Scientist: The target is the DUF59 domain-containing protein from a Geodermatophilaceae bacterium, and the binder is a nanobody.
Target sequence: MTKPATLDEARNAKPALLAALAGDARVNGVGLGYDPAAGYLLKVNVTVPEAADVVPAVVAGVPVRTEVVGTIRPQ
Starting nanobody, numbered straight along the chain: EVQLQASGGGLVQAGGSLRLSCAASGSNFEVFLMAWYRQSPGKERELVAKSFDRVTRYADSVKGRFTISNDAAKNTVDLQMNSLKPEDTAVYYCNAIVFIISGGSATEVNVWGQGTQVTVSS

Here is the predicted structure of the unmutated complex.
């Protein structure tokens, strides 16, 4: 059985995911998330659904979820 | 400690091919990402290709001519360089992001190999 990821595990996995996704303009950002079943995880915000194809599903045992978000308008 | 050993550079005529290879060695580590960078005199180091998970990415200047591939069982990454041009002349560097596993936890380490010269003559 795989135990839920901890906050520290997610924080430690984030720089690697950022390095992998660096240079892709369709990636808006990477943040931390939480799910009761999976524990802590990484969330990748992308501008188009097709960008999900380049996002790893797991990094160092930490789940990664992809979310399509709209473009933030300047104020 | 994780170390990268690169090989395969040299001198080749324009239109020719070379294959670079890079191997990661050490204890209790997993490779997350492997990449090739290059640096020409007077220019900044630039990404040539990277591979992570089942994704590969290439610089626009090498798309269609270069192919990056990895072998997770051997912890190696190769760069097949075809249709070489004088503009490809540079020192090529292998790079890896690895997780070192100790006591049930993983530490991220960014590792660089020594450069290998690729020279393409016209």
């Amino acid at each position: 059985m795989t135990k839920p990821a901890t906050l520290d595990e997610a924080r430690n996995a984030k720089p690697a995911l950022l390095a992998a996704l660096a240079g892709d303009a369709r990636v808006n950002g990477v943040g931390l998330g939480y799910d009761p079943a999976a524990g802590y995880l990484l969330k990748v915000n992308v501008t188009v659904p097709e960008a999900a194809d380049v996002v790893p599903a797991v990094v160092a045992g930490v789940p990664v979820r992809t979310e399509v978000v709209g473009t933030i308008r300047p104020q | 400690e994780v170390q990268l050993q690169a090989s395969g550079g040299g001198l080749v005529q324009a239109g020719g091919s070379l294959r670079l290879s890079c191997a990661a060695s050490g204890s209790n580590f997993e490779v997350f990402l492997m990449a090739w960078y290059r640096q020409s005199p007077g220019k900044e180091r630039e990404l040539v290709a990277k591979s992570f998970d089942r994704v590969t990415r290439y610089a626009d200047s090498v798309k269609g001519r270069f192919t990056i591939s990895n072998d997770a069982a051997k912890n190696t990454v190769d760069l097949q360089m075809n249709s070489l041009k004088p503009e490809d002349t540079a020192v090529y560097y292998c790079n890896a992001i690895v997780f070192i596993i100790s006591g049930g936890s993983a530490t991220e380490v960014n590792v660089w190999g020594q450069g290998t010269q690729v020279t393409v003559s016209s």
Every structure and every binding effect discussed here is computed; nothing has been measured. How would F to L at position 32, L to I at 33, E to M at 108 and N to D at 110 together change the nanobody's engagement with the target?

Colleague: They are predicted to weaken it greatly, so the starting design remains the running best. In that design, F32 in CDR1 lies against target A16, A20, P56 and V59, and L33 touches A20. In CDR3, E108 rests on P15 and A16, and its side chain hydrogen-bonds to the backbone of A16; N110 has no steady contact. With all the changes in place, the predicted placement of the nanobody can't be trusted. Losing the aromatic ring at 32 may contribute, but this design can't separate the changes.

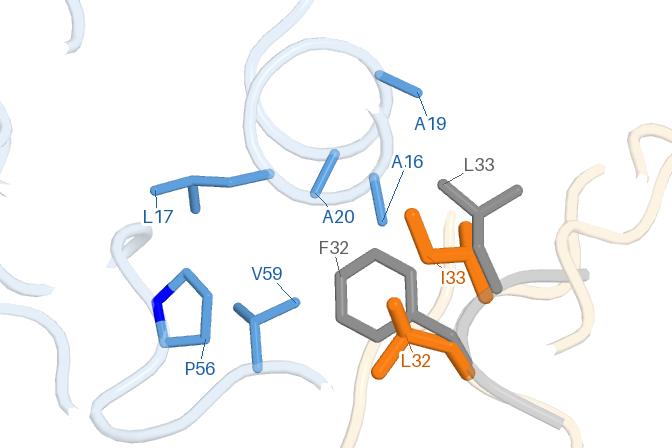
Close-up of F to L at 32 and L to I at 33, old side chains gray and new ones orange, with target residues A16, L17, A19, A20, P56 and V59 in blue. The close-ups each come from a single predicted structure, whose polar contacts are dashed; the discussion ignores those that don't recur across predictions.

Scientist: Is it bad news for binding if the starting design instead takes F to L at 32, F to W at 52, V to A at 55 and A to V at 106?

Colleague: Yes, very bad news, by the predictions, and none of these changes is kept. F32 has the contacts just described. In CDR2, F52 packs against target A20 and P56, and V55 against target V54. A106, in CDR3, only grazes N12. The changed design has no dependable predicted pose. A larger ring at 52 and a smaller side chain at 55 both alter the fit, but the blame can't be divided among them.

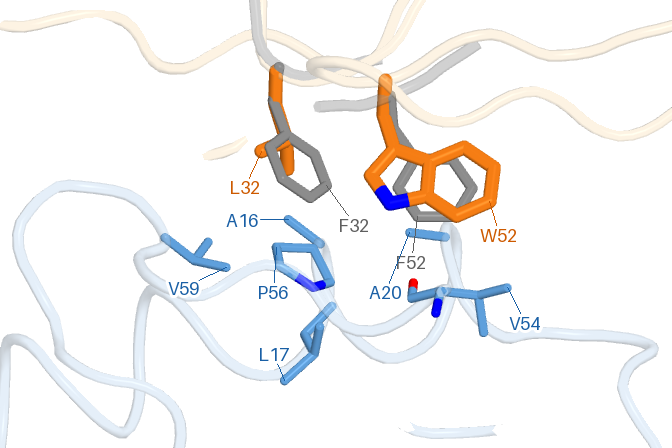
Close-up of F to L at 32 and F to W at 52, laid onto the earlier design's pose, with target residues A16, L17, A20, V54, P56 and V59.

Scientist: Take I to R at position 97, alone. Is the result a worse binder than the running best?

Colleague: Yes, it is predicted to bind far worse, and I97 stays. That CDR3 residue sits at the edge of target A16 and A19, making only slight contact. With arginine there, no reliable pose emerges. A likely reason is that a long, charged side chain is poorly suited to a spot beside small, nonpolar alanines.

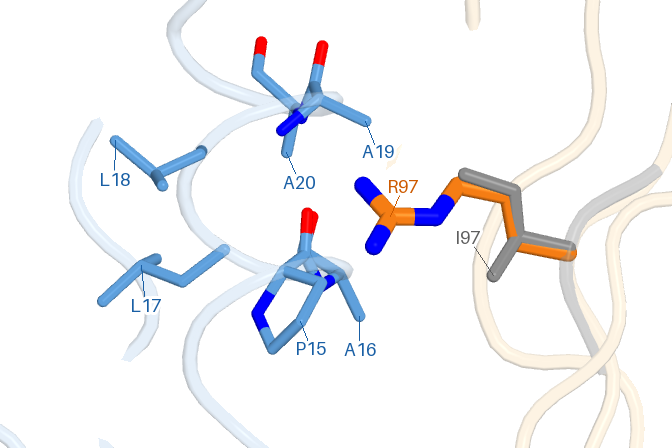
Close-up of I to R at 97, laid onto the earlier design's pose, with target residues P15, A16, L17, L18, A19 and A20.

Scientist: Is binding preserved, improved or reduced following A to K at position 106?

Colleague: Improved, according to the predictions, so K106 is carried forward in a new running best. The alanine in CDR3 makes only a passing contact with target N12. The lysine packs against A60 instead. Its greater length probably lets it reach a surface that alanine can't.

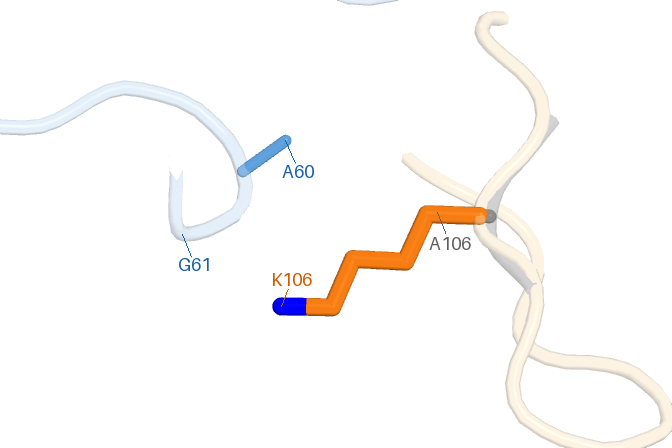
Close-up of A to K at 106, with target residues A60 and G61.

Scientist: With K106 in place, in which direction does D to G at position 53 shift affinity?

Colleague: Downward: affinity is predicted to drop, though not drastically, and D53 is retained. This CDR2 residue packs against target P56, and the glycine makes no steady contact. The simplest inference is that glycine has no side chain with which to cover the proline.

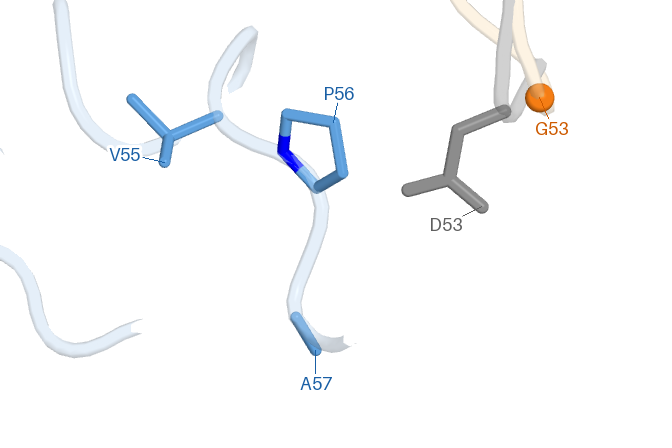
Close-up of D to G at 53, with target residues V55, P56 and A57.

Scientist: How would L to A at 33, R to M at 57, F to P at 99 and E to Q at 108 together change engagement?

Colleague: They are predicted to weaken it severely, and the running best stands. L33 touches target A20. R57, in CDR2, packs on G23 and D24, forms a salt bridge with D24 and hydrogen-bonds to the backbone of G23. F99, in CDR3, covers A16, V59 and A60, while E108 packs on A16. The changed version gives no pose worth trusting. Methionine can't keep the salt bridge, which may matter, but three other changes came with it.

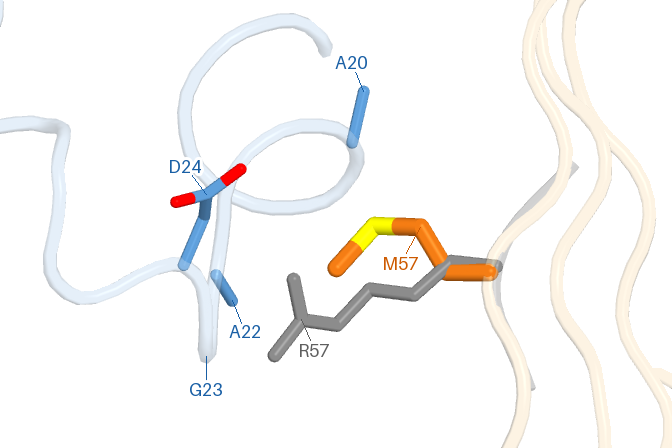
Close-up of R to M at 57, laid onto the earlier design's pose, with target residues A20, A22, G23 and D24.

Scientist: N to D at position 110 appeared earlier in a group. Is it bad news for binding on its own?

Colleague: Yes, it is predicted to be bad news, to a moderate degree, and N110 stays. Neither asparagine nor aspartate has a steady contact with the target here. Elsewhere, R57 no longer packs on target D24. The contacts don't show how a change at 110 would cause that, so the reason remains open.

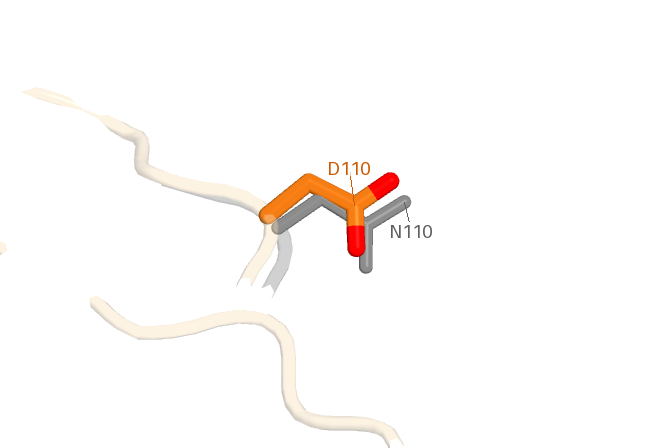
Close-up of N to D at 110, where no target residue is close enough to be drawn.

Scientist: And R to S at position 57, alone: is that a worse binder than the running best?

Colleague: Yes, it is predicted to bind far worse, so R57 remains. The arginine's packing on target G23 and D24, its salt bridge with D24 and its hydrogen bond to the G23 backbone all disappear, and the serine makes no steady contact. Serine is short and uncharged, so it probably can't replace arginine's pairing with the acidic D24.

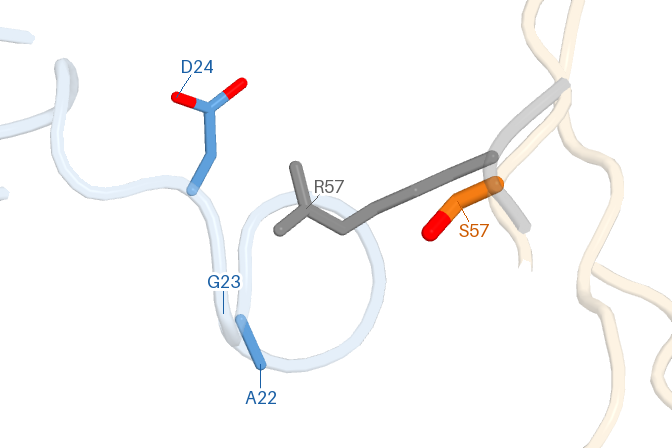
Close-up of R to S at 57, with target residues A22, G23 and D24.

Scientist: Is binding preserved, improved or reduced following I to R at 100, G to S at 104, K to A at 106 and E to Q at 108?

Colleague: Reduced, and by a wide margin in the predictions; the running best is unchanged. All four sit in CDR3. Position 100 has no steady contact before or after, and S104 merely brushes target K3 and E9. K106 packs on A60, whereas A106 just skims N12 and A60. Q108 actually gains: it packs on P15 as well as A16 and hydrogen-bonds to the A16 backbone. R57 loses its packing on G23. Shortening 106 may hurt, but the contacts don't account for so large a drop.

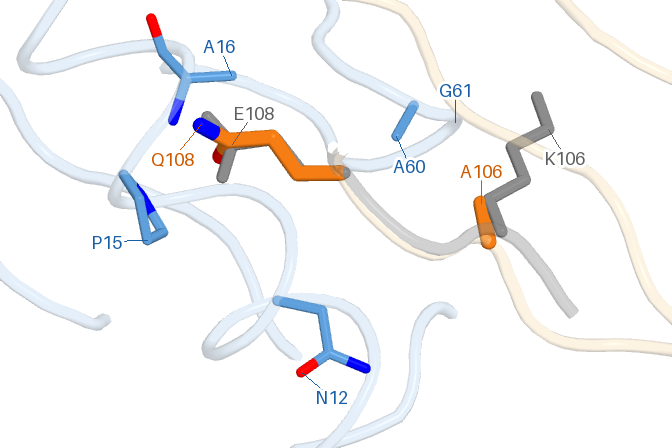
Close-up of E to Q at 108 and K to A at 106, with target residues N12, P15, A16, A60 and G61.

Scientist: In which direction does F to V at position 99 shift affinity?

Colleague: Sharply downward, by prediction, and F99 is kept. The phenylalanine packs across target A16, V59 and A60. With valine, the predicted placement becomes unreliable. Valine is nonpolar too, so the likely shortfall is size: it is too small to cover the same surface.

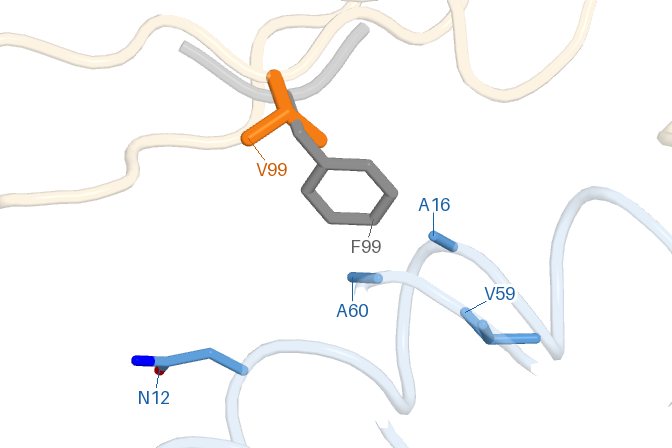
Close-up of F to V at 99, with target residues N12, A16, V59 and A60.

Scientist: E to M at 108 was also part of an earlier group. How does it change engagement by itself?

Colleague: It is predicted to strengthen engagement, so M108 joins K106 in the running best. The glutamate packs on target A16, while the methionine packs on both P15 and A16. A flexible, nonpolar side chain plausibly suits that proline and alanine better than a charged one.

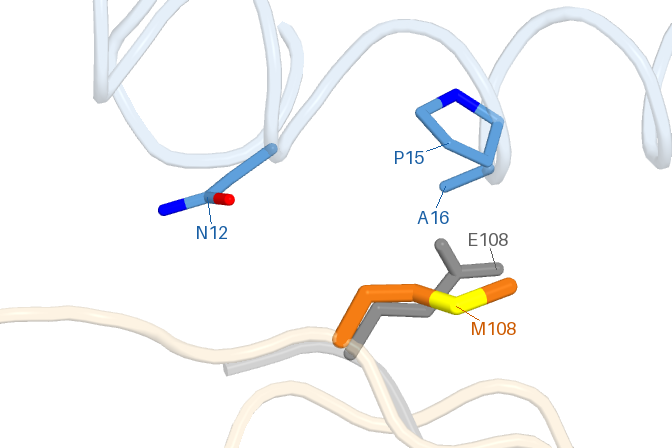
Close-up of E to M at 108, with target residues N12, P15 and A16.

Scientist: Now F to L at position 32, without companions. Is it bad news for binding?

Colleague: Yes, the predictions make it very bad news, and F32 stays. The phenylalanine spans target A16, A20, P56 and V59; with leucine, the pose is no longer credible. Leucine is still greasy, so the broad aromatic ring is probably what is missed. This also makes the change a plausible contributor to the losses in both earlier groups that contained it.

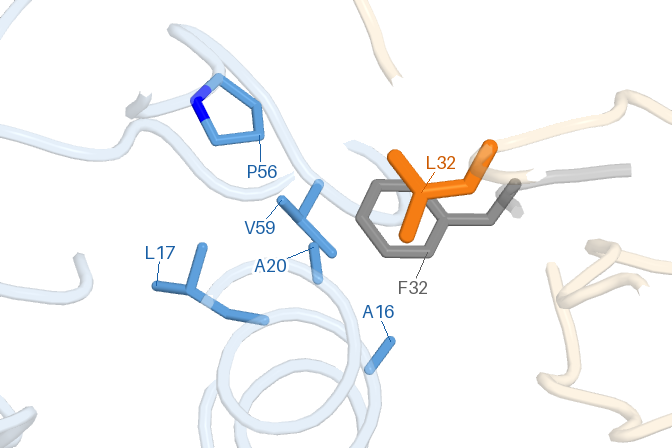
Close-up of F to L at 32, with target residues A16, L17, A20, P56 and V59.

Scientist: Does M to R at position 108 give a worse binder than the running best?

Colleague: Yes, far worse as predicted, and M108 is retained. The methionine's packing on target P15 and A16 gives way to a prediction with no trustworthy pose. Arginine is long, but its charge probably makes it a poor match for this nonpolar pair.

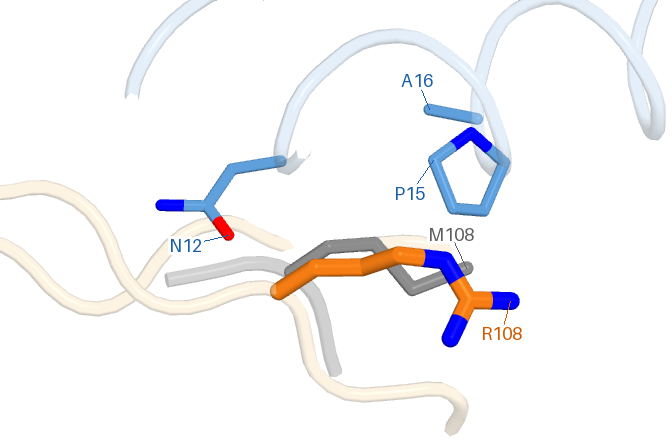
Close-up of M to R at 108, laid onto the earlier design's pose, with target residues N12, P15 and A16.

Scientist: Is binding preserved, improved or reduced following L to I at 33, K to A at 106, T to D at 107 and M to E at 108?

Colleague: Reduced, and heavily, in the predictions; nothing is carried forward. L33 packs on target A20. K106 packs on A60, and its backbone hydrogen-bonds to N12. T107 has no steady contact, and M108 packs on P15 and A16. Afterwards the pose is too uncertain to read. Two changes undo earlier gains, but the two new ones may also do harm, and nothing here separates them.

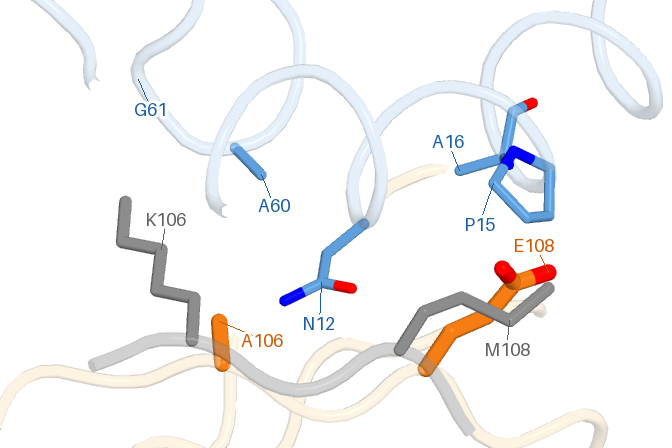
Close-up of M to E at 108 and K to A at 106, with target residues N12, P15, A16, A60 and G61.

Scientist: In which direction do F to S at 32, K to F at 50, F to S at 52 and F to M at 99 shift affinity?

Colleague: Steeply downward, by prediction, leaving the running best as it was. F32 and F52 pack on target alanines and P56, and F99 now reaches A13 as well as A16, V59 and A60. K50, in CDR2, has a side chain that hydrogen-bonds to the backbone of A19, A20 and A22. The changed design has no firm predicted pose. Phenylalanine can't replace lysine's hydrogen bonds, and serine offers little nonpolar surface, but the share of each change is unknown.

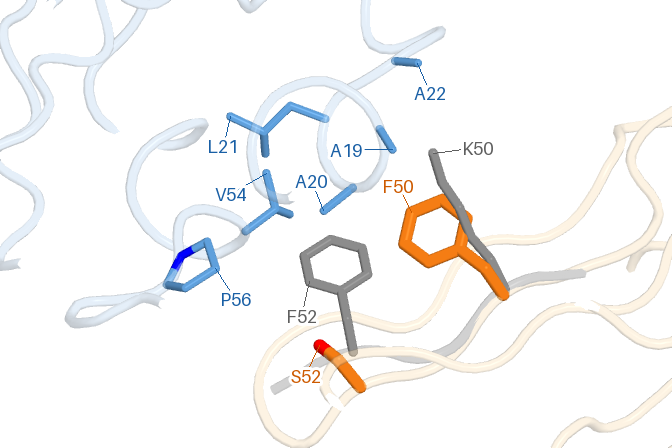
Close-up of K to F at 50 and F to S at 52, laid onto the earlier design's pose, with target residues A19, A20, L21, A22, V54 and P56.

Scientist: How would F to Y at position 99 change engagement?

Colleague: It is predicted to weaken it greatly, so F99 stays again. Tyrosine still packs on target A16, V59 and A60 but loses A13. The ring is kept, so the added polar hydroxyl is the likely problem on this nonpolar surface, although one lost contact seems little for so large a fall.

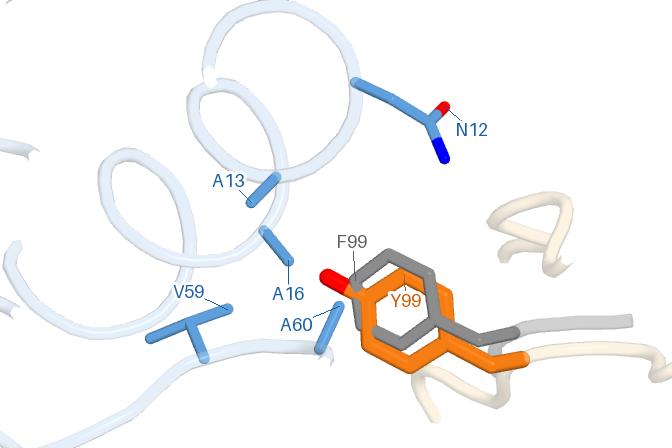
Close-up of F to Y at 99, with target residues N12, A13, A16, V59 and A60.

Scientist: Is it bad news to make T to I at 56, V to A at 98, K to P at 106 and M to P at 108 together?

Colleague: No, it's good news: binding is predicted to improve, and all four changes enter the running best. Positions 56 and 98 have no steady contact before or after. P106 keeps both the backbone hydrogen bond to target N12 and the packing on A60. P108 leaves P15 and A16 and packs on N12 instead. Between them, the unchanged S105 now packs on D8 and E9. The prolines may stiffen the loop in a useful shape, but the gain belongs to the group.

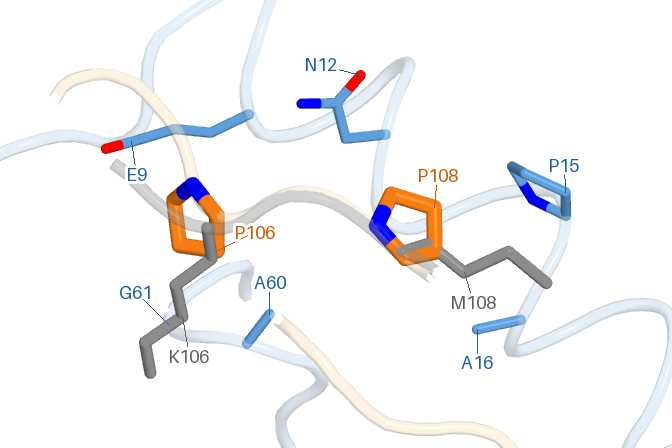
Close-up of K to P at 106 and M to P at 108, with target residues E9, N12, P15, A16, A60 and G61.

Scientist: From there, is V to P at position 55 a worse binder than the running best?

Colleague: Yes, it is predicted to bind worse, though not drastically, and V55 remains. Valine's packing on target V54 is lost. F52 also gives up A20 and L21, and the nanobody's D53 gives up P56. There are gains: L33 touches A19, I56 touches A20, and R54 hydrogen-bonds to the backbone of the target's D53. They evidently don't compensate. Proline's rigidity may disturb the CDR2 loop.

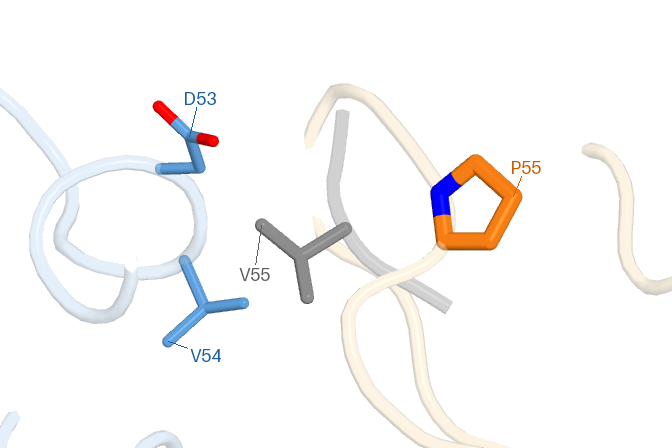
Close-up of V to P at 55, with target residues D53 and V54.

Scientist: F to Y at position 99 again, now with the prolines present. Is binding preserved, improved or reduced?

Colleague: Reduced, again by a large predicted margin, and F99 is kept. Tyrosine holds target V59 and A60 but loses A13 and A16. F52 loses L21, S105 trades its packing on D8 for a hydrogen bond to E9, and P106 loses its backbone hydrogen bond to N12. The extra hydroxyl again looks unwelcome in a nonpolar setting.

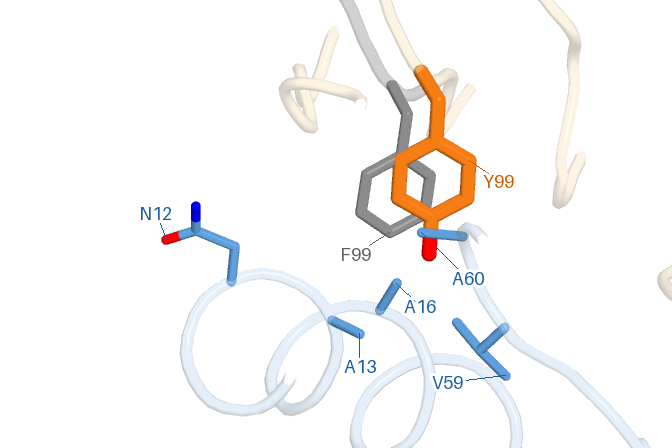
Close-up of F to Y at 99 in the later design, with target residues N12, A13, A16, V59 and A60.

Scientist: So which design comes out best overall?

Colleague: The one with I56, A98, P106 and P108, which is predicted to bind far better than the starting design.
Final nanobody: EVQLQASGGGLVQAGGSLRLSCAASGSNFEVFLMAWYRQSPGKERELVAKSFDRVIRYADSVKGRFTISNDAAKNTVDLQMNSLKPEDTAVYYCNAIAFIISGGSPTPVNVWGQGTQVTVSS

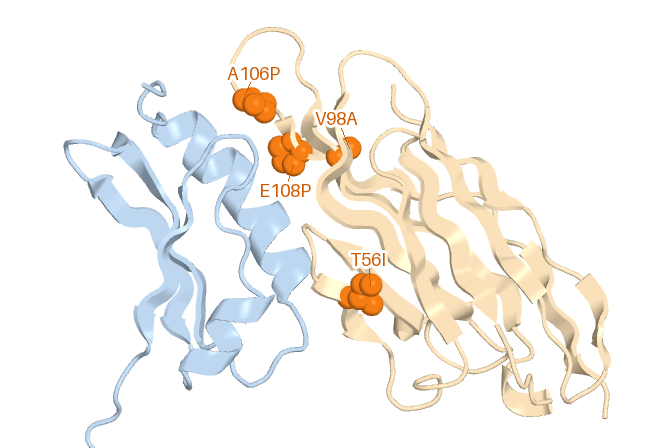
The whole final complex, target pale blue and nanobody pale orange, with the side chains that differ from the start as orange spheres.

Scientist: What does this target want from a binder?

Colleague: The predictions favor broad, nonpolar contact with the target's alanine-rich helical surface and the nearby P56, V59 and A60. Phenylalanine at 32 and 99 is central: leucine fails at 32, and valine and tyrosine each fail at 99. Keep I97 rather than put arginine beside A16. F52 and L33 also make nonpolar contacts, but they were changed only in groups, so their individual worth is less certain.

Around that core, R57 should stay to pair with the acidic D24; serine there is costly. K50's hydrogen bonds to the target's backbone look worth keeping, though its replacement was never isolated. D53 and V55 give smaller but useful support, and glycine or proline, respectively, weakens it.

In CDR3, lysine at 106 beats alanine, and methionine at 108 beats glutamate, while arginine at 108 is harmful. Proline at both positions does better still, as part of a group that also changed 56 and 98. Finally, leave N110 alone: aspartate there is predicted to hurt even without touching the target, a reminder that contacts don't explain everything.